Scientist: The target is a toxin from Caulobacterales: MKAYRLSHKARRDLDDIWDYSRGLWGARRGASYLHDIRTAIELVAERPSIGAVLEDLPAYRRRSVGSHMILYRLQDGVIMIVRVLHQNMDAARALSEH

The starting nanobody, numbered sequentially like the target, is: QVQLVESGGGLVQAGGSLRLSCAASGFTSSIKSMAWFRRAPGKEREFVAAINLRVWLFFYTDSVKGRFTISRDHAKNTVSLQMNSLRPEDTAVYYCAASRRYWSTSLDEEYDYWGQGTRVTVSA

Folding the sequences together gives this model.
Amino acid sequence: MKAYRLSHKARRDLDDIWDYSRGLWGARRGASYLHDIRTAIELVAERPSIGAVLEDLPAYRRRSVGSHMILYRLQDGVIMIVRVLHQNMDAARALSEH
Amino acid sequence: QVQLVESGGGLVQAGGSLRLSCAASGFTSSIKSMAWFRRAPGKEREFVAAINLRVWLFFYTDSVKGRFTISRDHAKNTVSLQMNSLRPEDTAVYYCAASRRYWSTSLDEEYDYWGQGTRVTVSA
């Protein structure tokens, strides 16, 4: 397992996805979805090049999983998961906020 | 504060099994995830397994997948690591760790509380 970090906002994104998924599908199916997201996060940490570079913000990459996208970059030699957003959200706008 | 106490370490032959336990005491309501790390002789401490106590998610380092199982004892603030098909390279001091965050990673800096460790020796 390659090391990675989660931003504060990414942790909140994951908590919100859990609460929504648990409410919509129940705990078992919601946990399965969160497991898929974690597996995708671990894969991008292992092979960062599998995500597409964001044209407007080339320091960032995007990788889809389910109905969400993982937004990440290399920071201090370690992959930083910056956000986990619904696929309908504007990634560039979300990442331009400090 | 939170205190973590590991138990179940010892000497075992290759192919054997051990079950480690970690009991948490003190302000345990703050614990949101728990993990096992290990440090082999001459190596840095490495992640072994973790459990998110809210979502019931389990995560394992690749070298132990299929052989080790992390679990939570119902009714107790106890997490266990069942270690099967042990190999000499599993020889290490095993540490229990706990985090105030549900979403833990493999980085030891993310864990707020640490046990003193229990020694596991796997003989060839």
């Amino acid at each position: 397992m390659k090391a990675y970090r989660l931003s504060h906002k990414a942790r909140r994104d994951l908590d919100d996805i859990w609460d929504y998924s648990r409410g919509l599908w129940g705990a078992r199916r919601g946990a399965s979805y969160l497991h898929d997201i974690r597996t995708a996060i671990e894969l991008v940490a292992e092979r960062p090049s599998i995500g597409a570079v964001l044209e407007d913000l080339p320091a960032y990459r995007r990788r889809s999983v389910g109905s969400h996208m993982i937004l990440y970059r290399l920071q201090d030699g370690v992959i930083m998961i910056v956000r986990v957003l619904h696929q309908n959200m504007d990634a560039a706008r979300a990442l331009s906020e400090h | 504060q939170v205190q973590l106490v590991e138990s179940g370490g010892g000497l075992v032959q290759a192919g054997g099994s051990l079950r480690l336990s970690c009991a948490a005491s003190g302000f345990t309501s703050s614990i949101k995830s728990m993990a096992w790390f290990r440090r082999a002789p001459g190596k840095e401490r490495e992640f072994v397994a973790a459990i998110n106590l809210r979502v019931w998610l389990f995560f394992y380092t690749d070298s132990v997948k299929g052989r080790f199982t992390i679990s939570r004892d119902h009714a107790k603030n106890t997490v266990s690591l069942q270690m099967n098909s042990l190999r000499p390279e599993d020889t290490a001091v095993y540490y229990c760790a706990a985090s105030r965050r549900y979403w833990s990673t493999s980085l030891d800096e993310e864990y707020d509380y640490w046990g003193q460790g229990t020694r596991v020796t796997v003989s060839a």

Colleague: Every structure and binding effect we discuss is predicted by computation, not measured.

Scientist: The first round is p.Glu109Asp, at a CDR3 glutamate that forms a salt bridge with target Arg5. How does its affinity compare with the starting design's?

Colleague: It is predicted to outperform the start, so it becomes the template, the best design so far and the basis for further mutations. Asp109 keeps the bridge, and binder Glu110 now also pairs with target Arg5. The shorter acid may let both neighbours share that arginine.

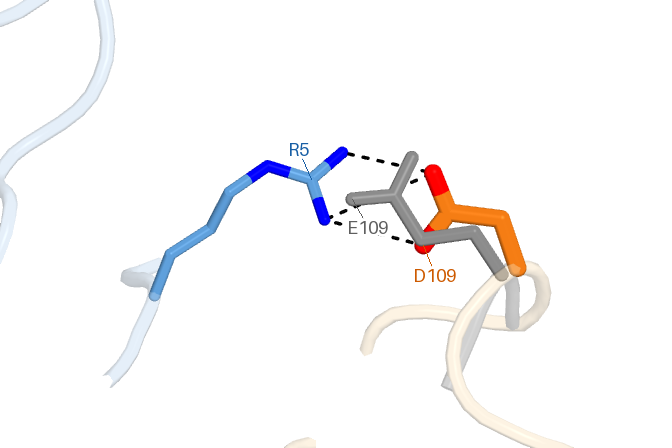
The p.Glu109Asp site, with the old side chain in gray, the new one in orange and target Arg5 in blue. Each close-up shows one of several predicted models, with close polar atoms joined by dashes; the text goes by what most predictions agree on, which may be fewer bonds.

Scientist: In CDR3, Tyr102 grazes target Asp15, Ser104 grazes target Arg38, and Leu107 rests against target Ala3 and Arg5. Were the binder to carry p.Tyr102Ala/p.Ser104Asp/p.Leu107Tyr, how would it fare?

Colleague: Likely far worse than the template, which stays. The prediction gives no reliable placement on the target, and the loss cannot be assigned to any single mutation.

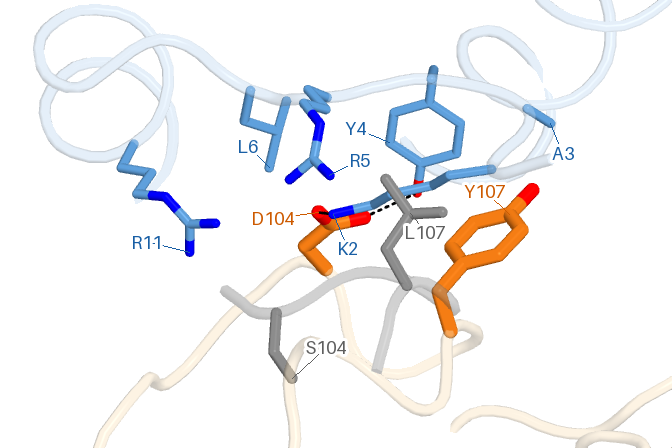
The p.Ser104Asp/p.Leu107Tyr sites, with target Lys2 through Leu6 and Arg11.

Scientist: Val55, in CDR2, lies against target Trp18 and Ala31. Does p.Val55Ser improve or worsen binding?

Colleague: It improves predicted binding and is carried forward. Ser55 keeps only the contact with target Trp18. Binder Trp103 gains a hydrogen bond to target Tyr4 and packing with target Leu6 and Ile41, while binder Arg54 and Thr105 lose target Asp19 and Leu6, respectively. The local contacts do not explain the gain, which may come from CDR3 settling differently.

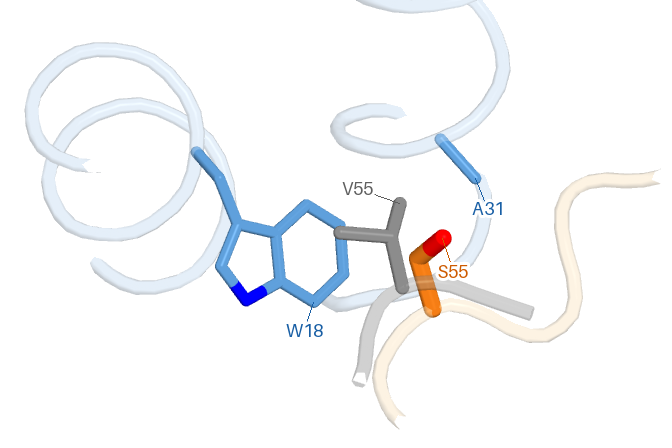
The p.Val55Ser site, with target Trp18 and Ala31.

Scientist: Binder Ser55 touches target Trp18, binder Trp56 has no lasting contact, and binder Arg101 lies against the similarly charged target Arg11. Is p.Ser55Pro/p.Trp56Gly/p.Arg101Lys a poorer binder than the template?

Colleague: No, it is predicted to be better, and all three mutations are kept. Pro55 fits against target Trp18, Ala31 and Leu34, and Lys101 still touches target Arg11 without the close approach of like charges. Binder Arg54 regains target Asp19, and binder Tyr102 engages target Arg11 and Leu14. Better nonpolar packing and less repulsion could both help, but this round cannot separate them.

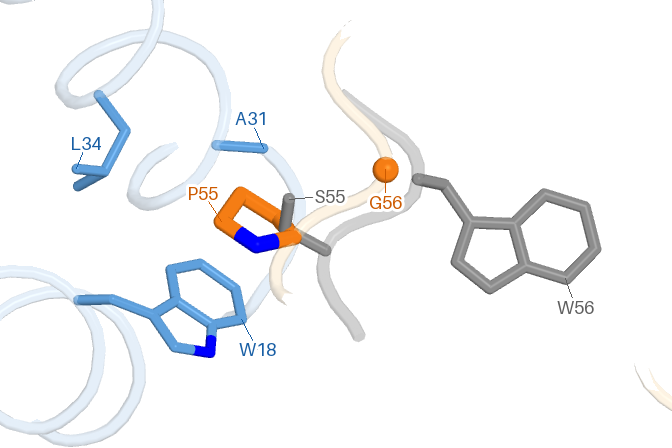
The p.Ser55Pro/p.Trp56Gly sites, with target Trp18, Ala31 and Leu34.

Scientist: Arg54, in CDR2, forms salt bridges with target Asp15 and Asp19 and leans on target Trp18. Explain what p.Arg54Tyr does.

Colleague: It greatly impairs predicted binding, so the template stands. Tyr54 finds no stable partner, binder Pro55 loses target Leu34, and binder Tyr102 loses target Arg11 and Leu14. A neutral ring presumably cannot replace a positive charge beside this acidic stretch of helix.

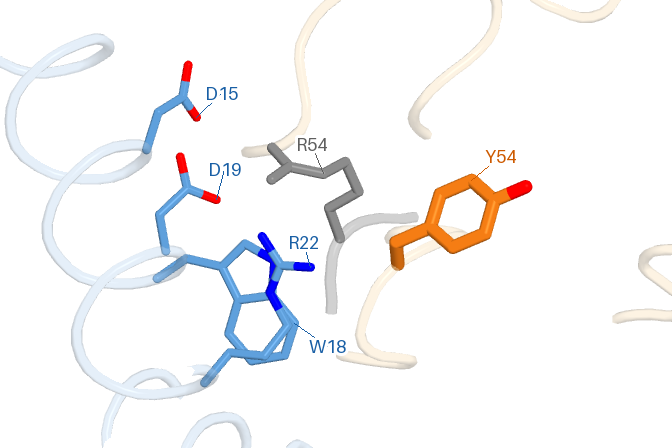
The p.Arg54Tyr site, with target Asp15, Trp18, Asp19 and Arg22.

Scientist: Binder Gly56 makes no sustained contact with the target. How does the reversal p.Gly56Trp compare with the template?

Colleague: Its computed affinity falls short, so glycine stays. Trp56 makes no sustained contact either, yet binder Tyr102 loses its packing with target Leu14 and Asp15, and binder Trp103 loses target Ile41. This isolates a benefit of glycine, probably an indirect one: it may permit a CDR2 shape that lets CDR3 sit well.

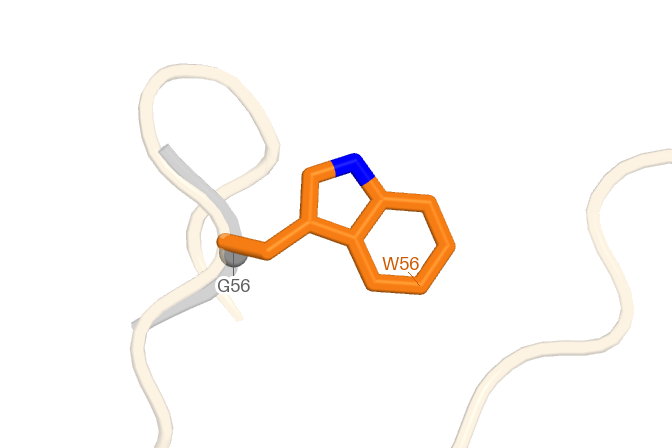
The p.Gly56Trp site, with no target residue near enough to draw.

Scientist: Binder Tyr102 contacts target Leu14 and Asp15, and its backbone hydrogen-bonds to target Arg11. How would the binder fare with p.Tyr102Gly?

Colleague: Far worse, by prediction, and the mutation is dropped. Gly102 holds no steady contact, and binder Arg54 loses its bridge to target Asp15. Glycine removes the ring's packing surface and probably loosens the loop as well.

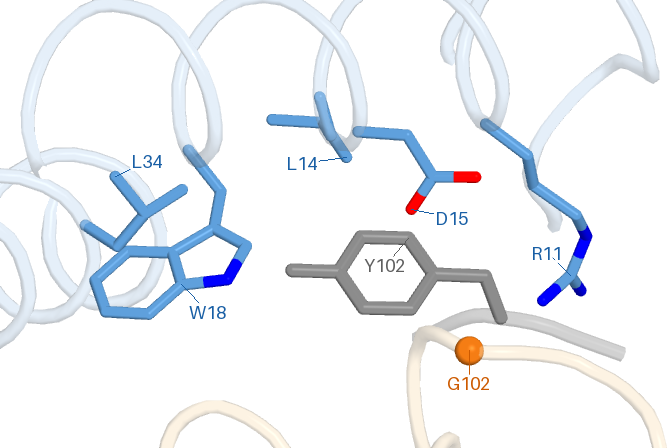
The p.Tyr102Gly site, with target Arg11, Leu14 and Asp15.

Scientist: Binder Lys101 touches target Arg11, the backbone of binder Ser104 hydrogen-bonds to target Arg38, and binder Asp109 pairs with target Arg5. Does p.Lys101Phe/p.Ser104Lys/p.Asp109Glu improve or worsen binding?

Colleague: It sharply worsens predicted binding, leaving the template unchanged. No trustworthy complex emerges, so the new contacts are unknown. Lys104 might be repelled by target Arg38, and Glu109 undoes a favourable mutation, but the share of each change is unresolved.

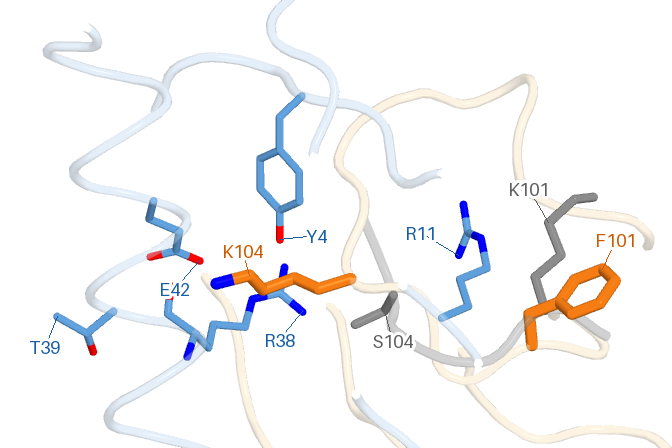
The p.Lys101Phe/p.Ser104Lys sites laid onto the template's pose, with target Tyr4, Arg11, Arg38, Thr39 and Glu42.

Scientist: Take p.Ser104Ala alone, at the serine whose backbone bonds to target Arg38. Is that a poorer binder?

Colleague: No, it is modelled as a better one and becomes the template. Ala104 keeps the same hydrogen bond, which needs no side-chain hydroxyl. The contacts show no reason for the gain.

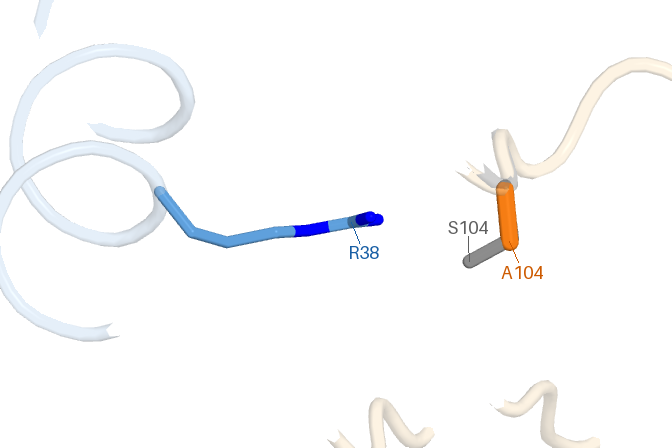
The p.Ser104Ala site, with target Arg38.

Scientist: Binder Leu107 covers Ala3 and Arg5 in the target's N-terminal loop. What does p.Leu107Gly do to binding?

Colleague: It is predicted to impair it severely, and we keep the template. The binder can no longer be placed with confidence. That loop probably needs a substantial nonpolar side chain to rest against, and glycine offers none.

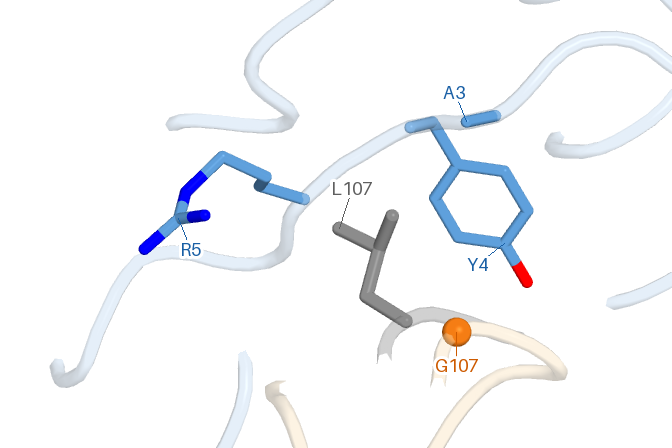
The p.Leu107Gly site, with target Ala3, Tyr4 and Arg5.

Scientist: Next is p.Tyr102Lys/p.Trp103Asp/p.Thr105Tyr. Tyr102 meets target Arg11, Leu14 and Asp15. Trp103 nestles among target Tyr4, Leu6, Leu14, Leu34, Arg38 and Ile41, hydrogen-bonding to target Tyr4 and Arg11. Thr105 only brushes target Tyr4, Leu6, Arg11 and Arg38. How does the variant compare?

Colleague: It falls far short of the template in predicted affinity and is set aside, with no dependable bound structure. Putting a charged aspartate into the tryptophan's largely hydrophobic pocket is a plausible cause, though the other mutations may contribute.

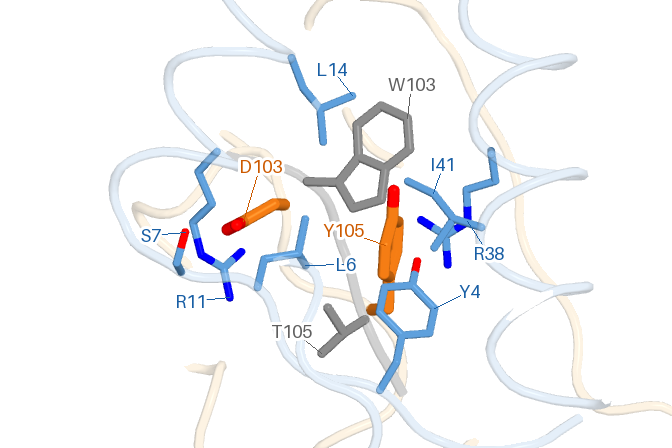
The p.Trp103Asp/p.Thr105Tyr sites laid onto the template's pose, with target Tyr4, Leu6, Arg11, Leu14, Arg38 and Ile41.

Scientist: Binder Glu110 forms salt bridges with target Arg5 and Arg11. Were the binder to carry p.Glu110Asp, how would it fare?

Colleague: It is expected to fare worse, so glutamate stays. Asp110 reaches only target Arg11. Binder Thr105 gains packing with target Tyr4 and Leu6, but binder Trp103 loses packing with target Tyr4 and Ile41, and binder Ala104 loses its bond to target Arg38. The shorter acid may pull the loop out of position.

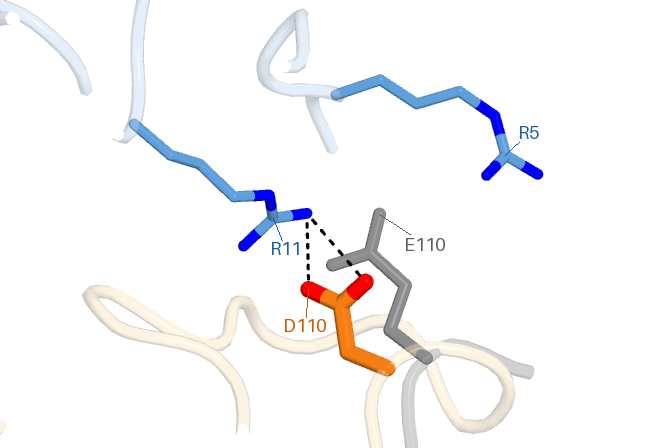
The p.Glu110Asp site, with target Arg5 and Arg11.

Scientist: On the template carrying Ala104, binder Arg54 pairs with target Asp15 and Asp19, touches target Trp18 and sits near the positive target Arg22. Does p.Arg54Tyr improve or worsen binding here?

Colleague: It greatly worsens modelled binding and is again dropped. Tyr54 merely skims target Trp18. Binder Leu57 gains target Ala31, but binder Pro55, Tyr102 and Trp103 lose packing with target Leu34, Leu14 and Tyr4, respectively. Arginine's salt bridges apparently outweigh any repulsion from target Arg22.

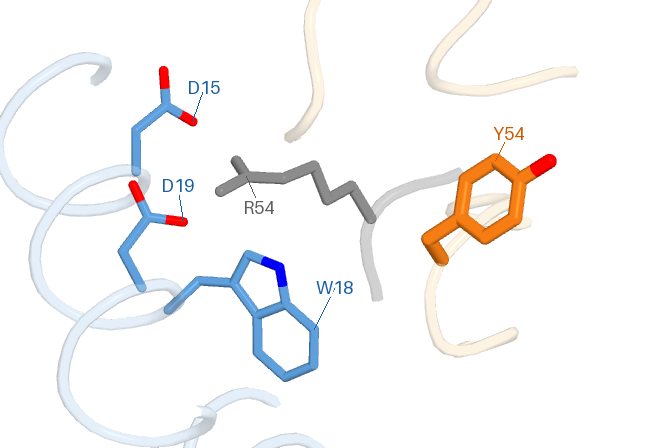
The p.Arg54Tyr site, with target Asp15, Trp18 and Asp19.

Scientist: Binder Thr105 has only glancing contact with target Tyr4, Leu6, Arg11 and Arg38. Is p.Thr105Trp a poorer binder?

Colleague: Yes, far poorer in the prediction, so threonine remains. There is no credible docked arrangement to inspect. The threonine probably occupies a space too tight for an indole ring; light contact need not mean spare room.

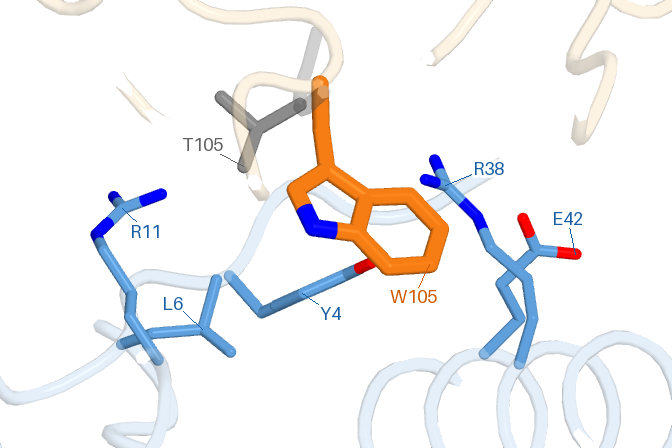
The p.Thr105Trp site laid onto the template's pose, with target Tyr4, Leu6, Arg11, Arg38 and Glu42.

Scientist: Binder Pro55 sits against target Trp18, Ala31 and Leu34. Explain the effect of p.Pro55Asp.

Colleague: It impairs computed binding and is not kept. Asp55 retains only target Trp18. Binder Leu57 and Trp103 pick up target Ala31 and Ile37, respectively, but binder Arg54 loses target Asp19, and binder Tyr102 loses target Arg11 and Leu14. A carboxylate is costly to remove from water and probably suits this nonpolar patch poorly.

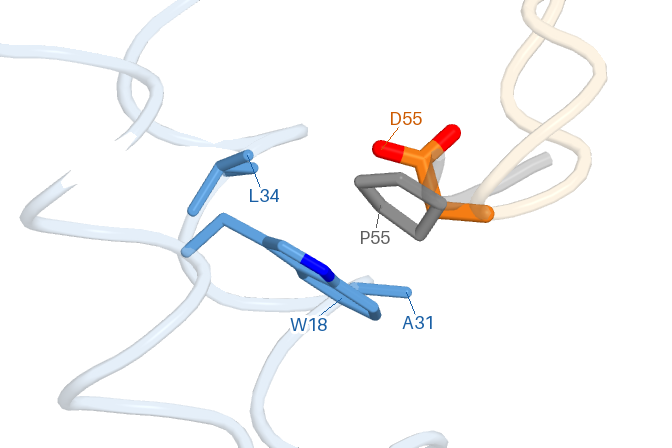
The p.Pro55Asp site, with target Trp18, Ala31 and Leu34.

Scientist: Binder Leu107 still rests on target Ala3 and Arg5. How does p.Leu107Phe compare with the template?

Colleague: It is predicted to outperform the template and replaces it. Phe107 keeps those contacts and adds target Tyr4 and Val78. The backbones of binder Phe58 and Tyr60 gain hydrogen bonds to target Arg38 and Met1, respectively, while binder Ala104 loses target Arg38 and binder Glu110 loses target Arg5. The broader ring seems to cover this surface more fully.

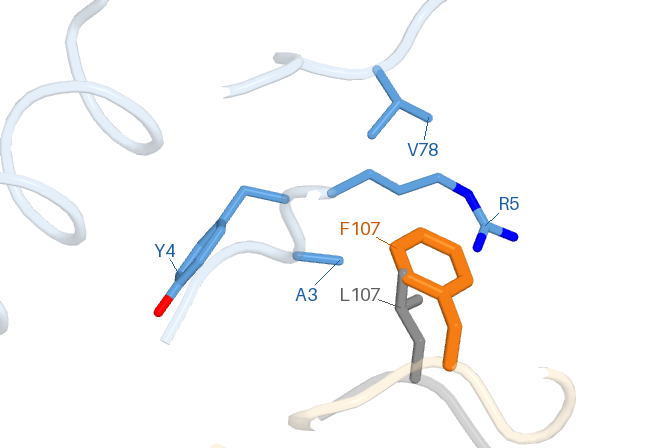
The p.Leu107Phe site, with target Ala3, Tyr4, Arg5 and Val78.

Scientist: How would the binder fare with p.Pro55Tyr, replacing the proline that meets target Trp18, Ala31 and Leu34?

Colleague: The prediction is worse, so proline stays. Tyr55 hydrogen-bonds to target Asp15 and contacts target Trp18 and Leu34, and binder Thr105 engages target Tyr4 and Leu6. However, binder Tyr102 loses target Arg11 and Leu14. The large ring may win its contacts by displacing that CDR3 tyrosine.

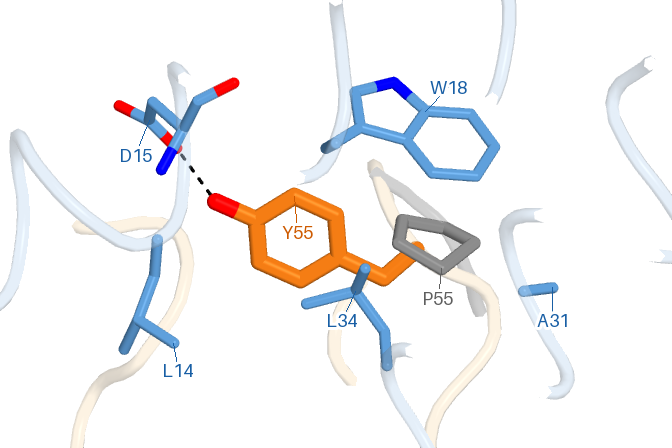
The p.Pro55Tyr site, with target Leu14, Asp15, Trp18, Ala31 and Leu34.

Scientist: On the template carrying Phe107, binder Tyr102 still bonds to target Arg11 and touches target Leu14 and Asp15. Does p.Tyr102Gly improve or worsen binding now?

Colleague: It worsens predicted binding, and the template holds. Gly102 keeps the backbone bond to target Arg11, but the ring's packing disappears, as does the bridge from binder Arg54 to target Asp15. The surviving bond may explain why the penalty is smaller than before.

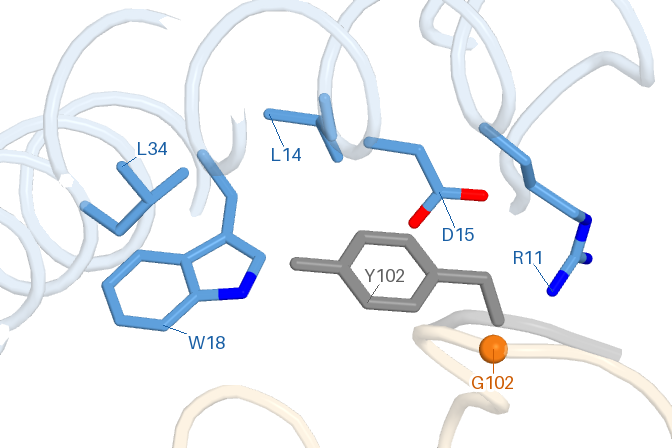
The p.Tyr102Gly site, with target Arg11, Leu14, Asp15, Trp18 and Leu34.

Scientist: Which design ranks highest overall?

Colleague: The one carrying p.Val55Pro/p.Trp56Gly/p.Arg101Lys/p.Ser104Ala/p.Leu107Phe/p.Glu109Asp. It is predicted to bind far better than the start, with a confidently modelled interface.

Its sequence is: QVQLVESGGGLVQAGGSLRLSCAASGFTSSIKSMAWFRRAPGKEREFVAAINLRPGLFFYTDSVKGRFTISRDHAKNTVSLQMNSLRPEDTAVYYCAASRKYWATSFDDEYDYWGQGTRVTVSA

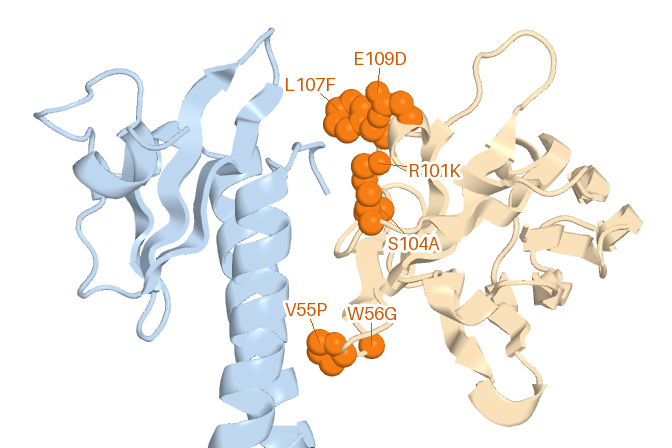
The whole final complex, with the target in pale blue, the binder in pale orange and the side chains that differ from the start as orange spheres.

Scientist: What does this target want from a binder?

Colleague: The predictions favour an aromatic core in CDR3. Binder Trp103 sits among target Tyr4, Leu6, Leu14, Leu34 and Arg38, though no round changes it alone. Binder Tyr102 covers target Leu14 and Asp15, and binder Phe107 spans the target's N-terminal loop and Val78.

Around that core they favour complementary charges of suitable length: binder Arg54 for target Asp15 and Asp19, the short binder Asp109 for target Arg5, and the longer binder Glu110 for target Arg11. Compact residues do best at binder positions 55, 56, 104 and 105, here proline, glycine, alanine and threonine. Binder Leu57 and Phe59 add packing whose importance is untested.

On the binder, the predictions argue against trading Arg54 for a neutral ring, stripping the side chain from 102 or 107, shortening the acid at 110, placing an acid or a large ring at 55, and putting tryptophan at 56 or 105.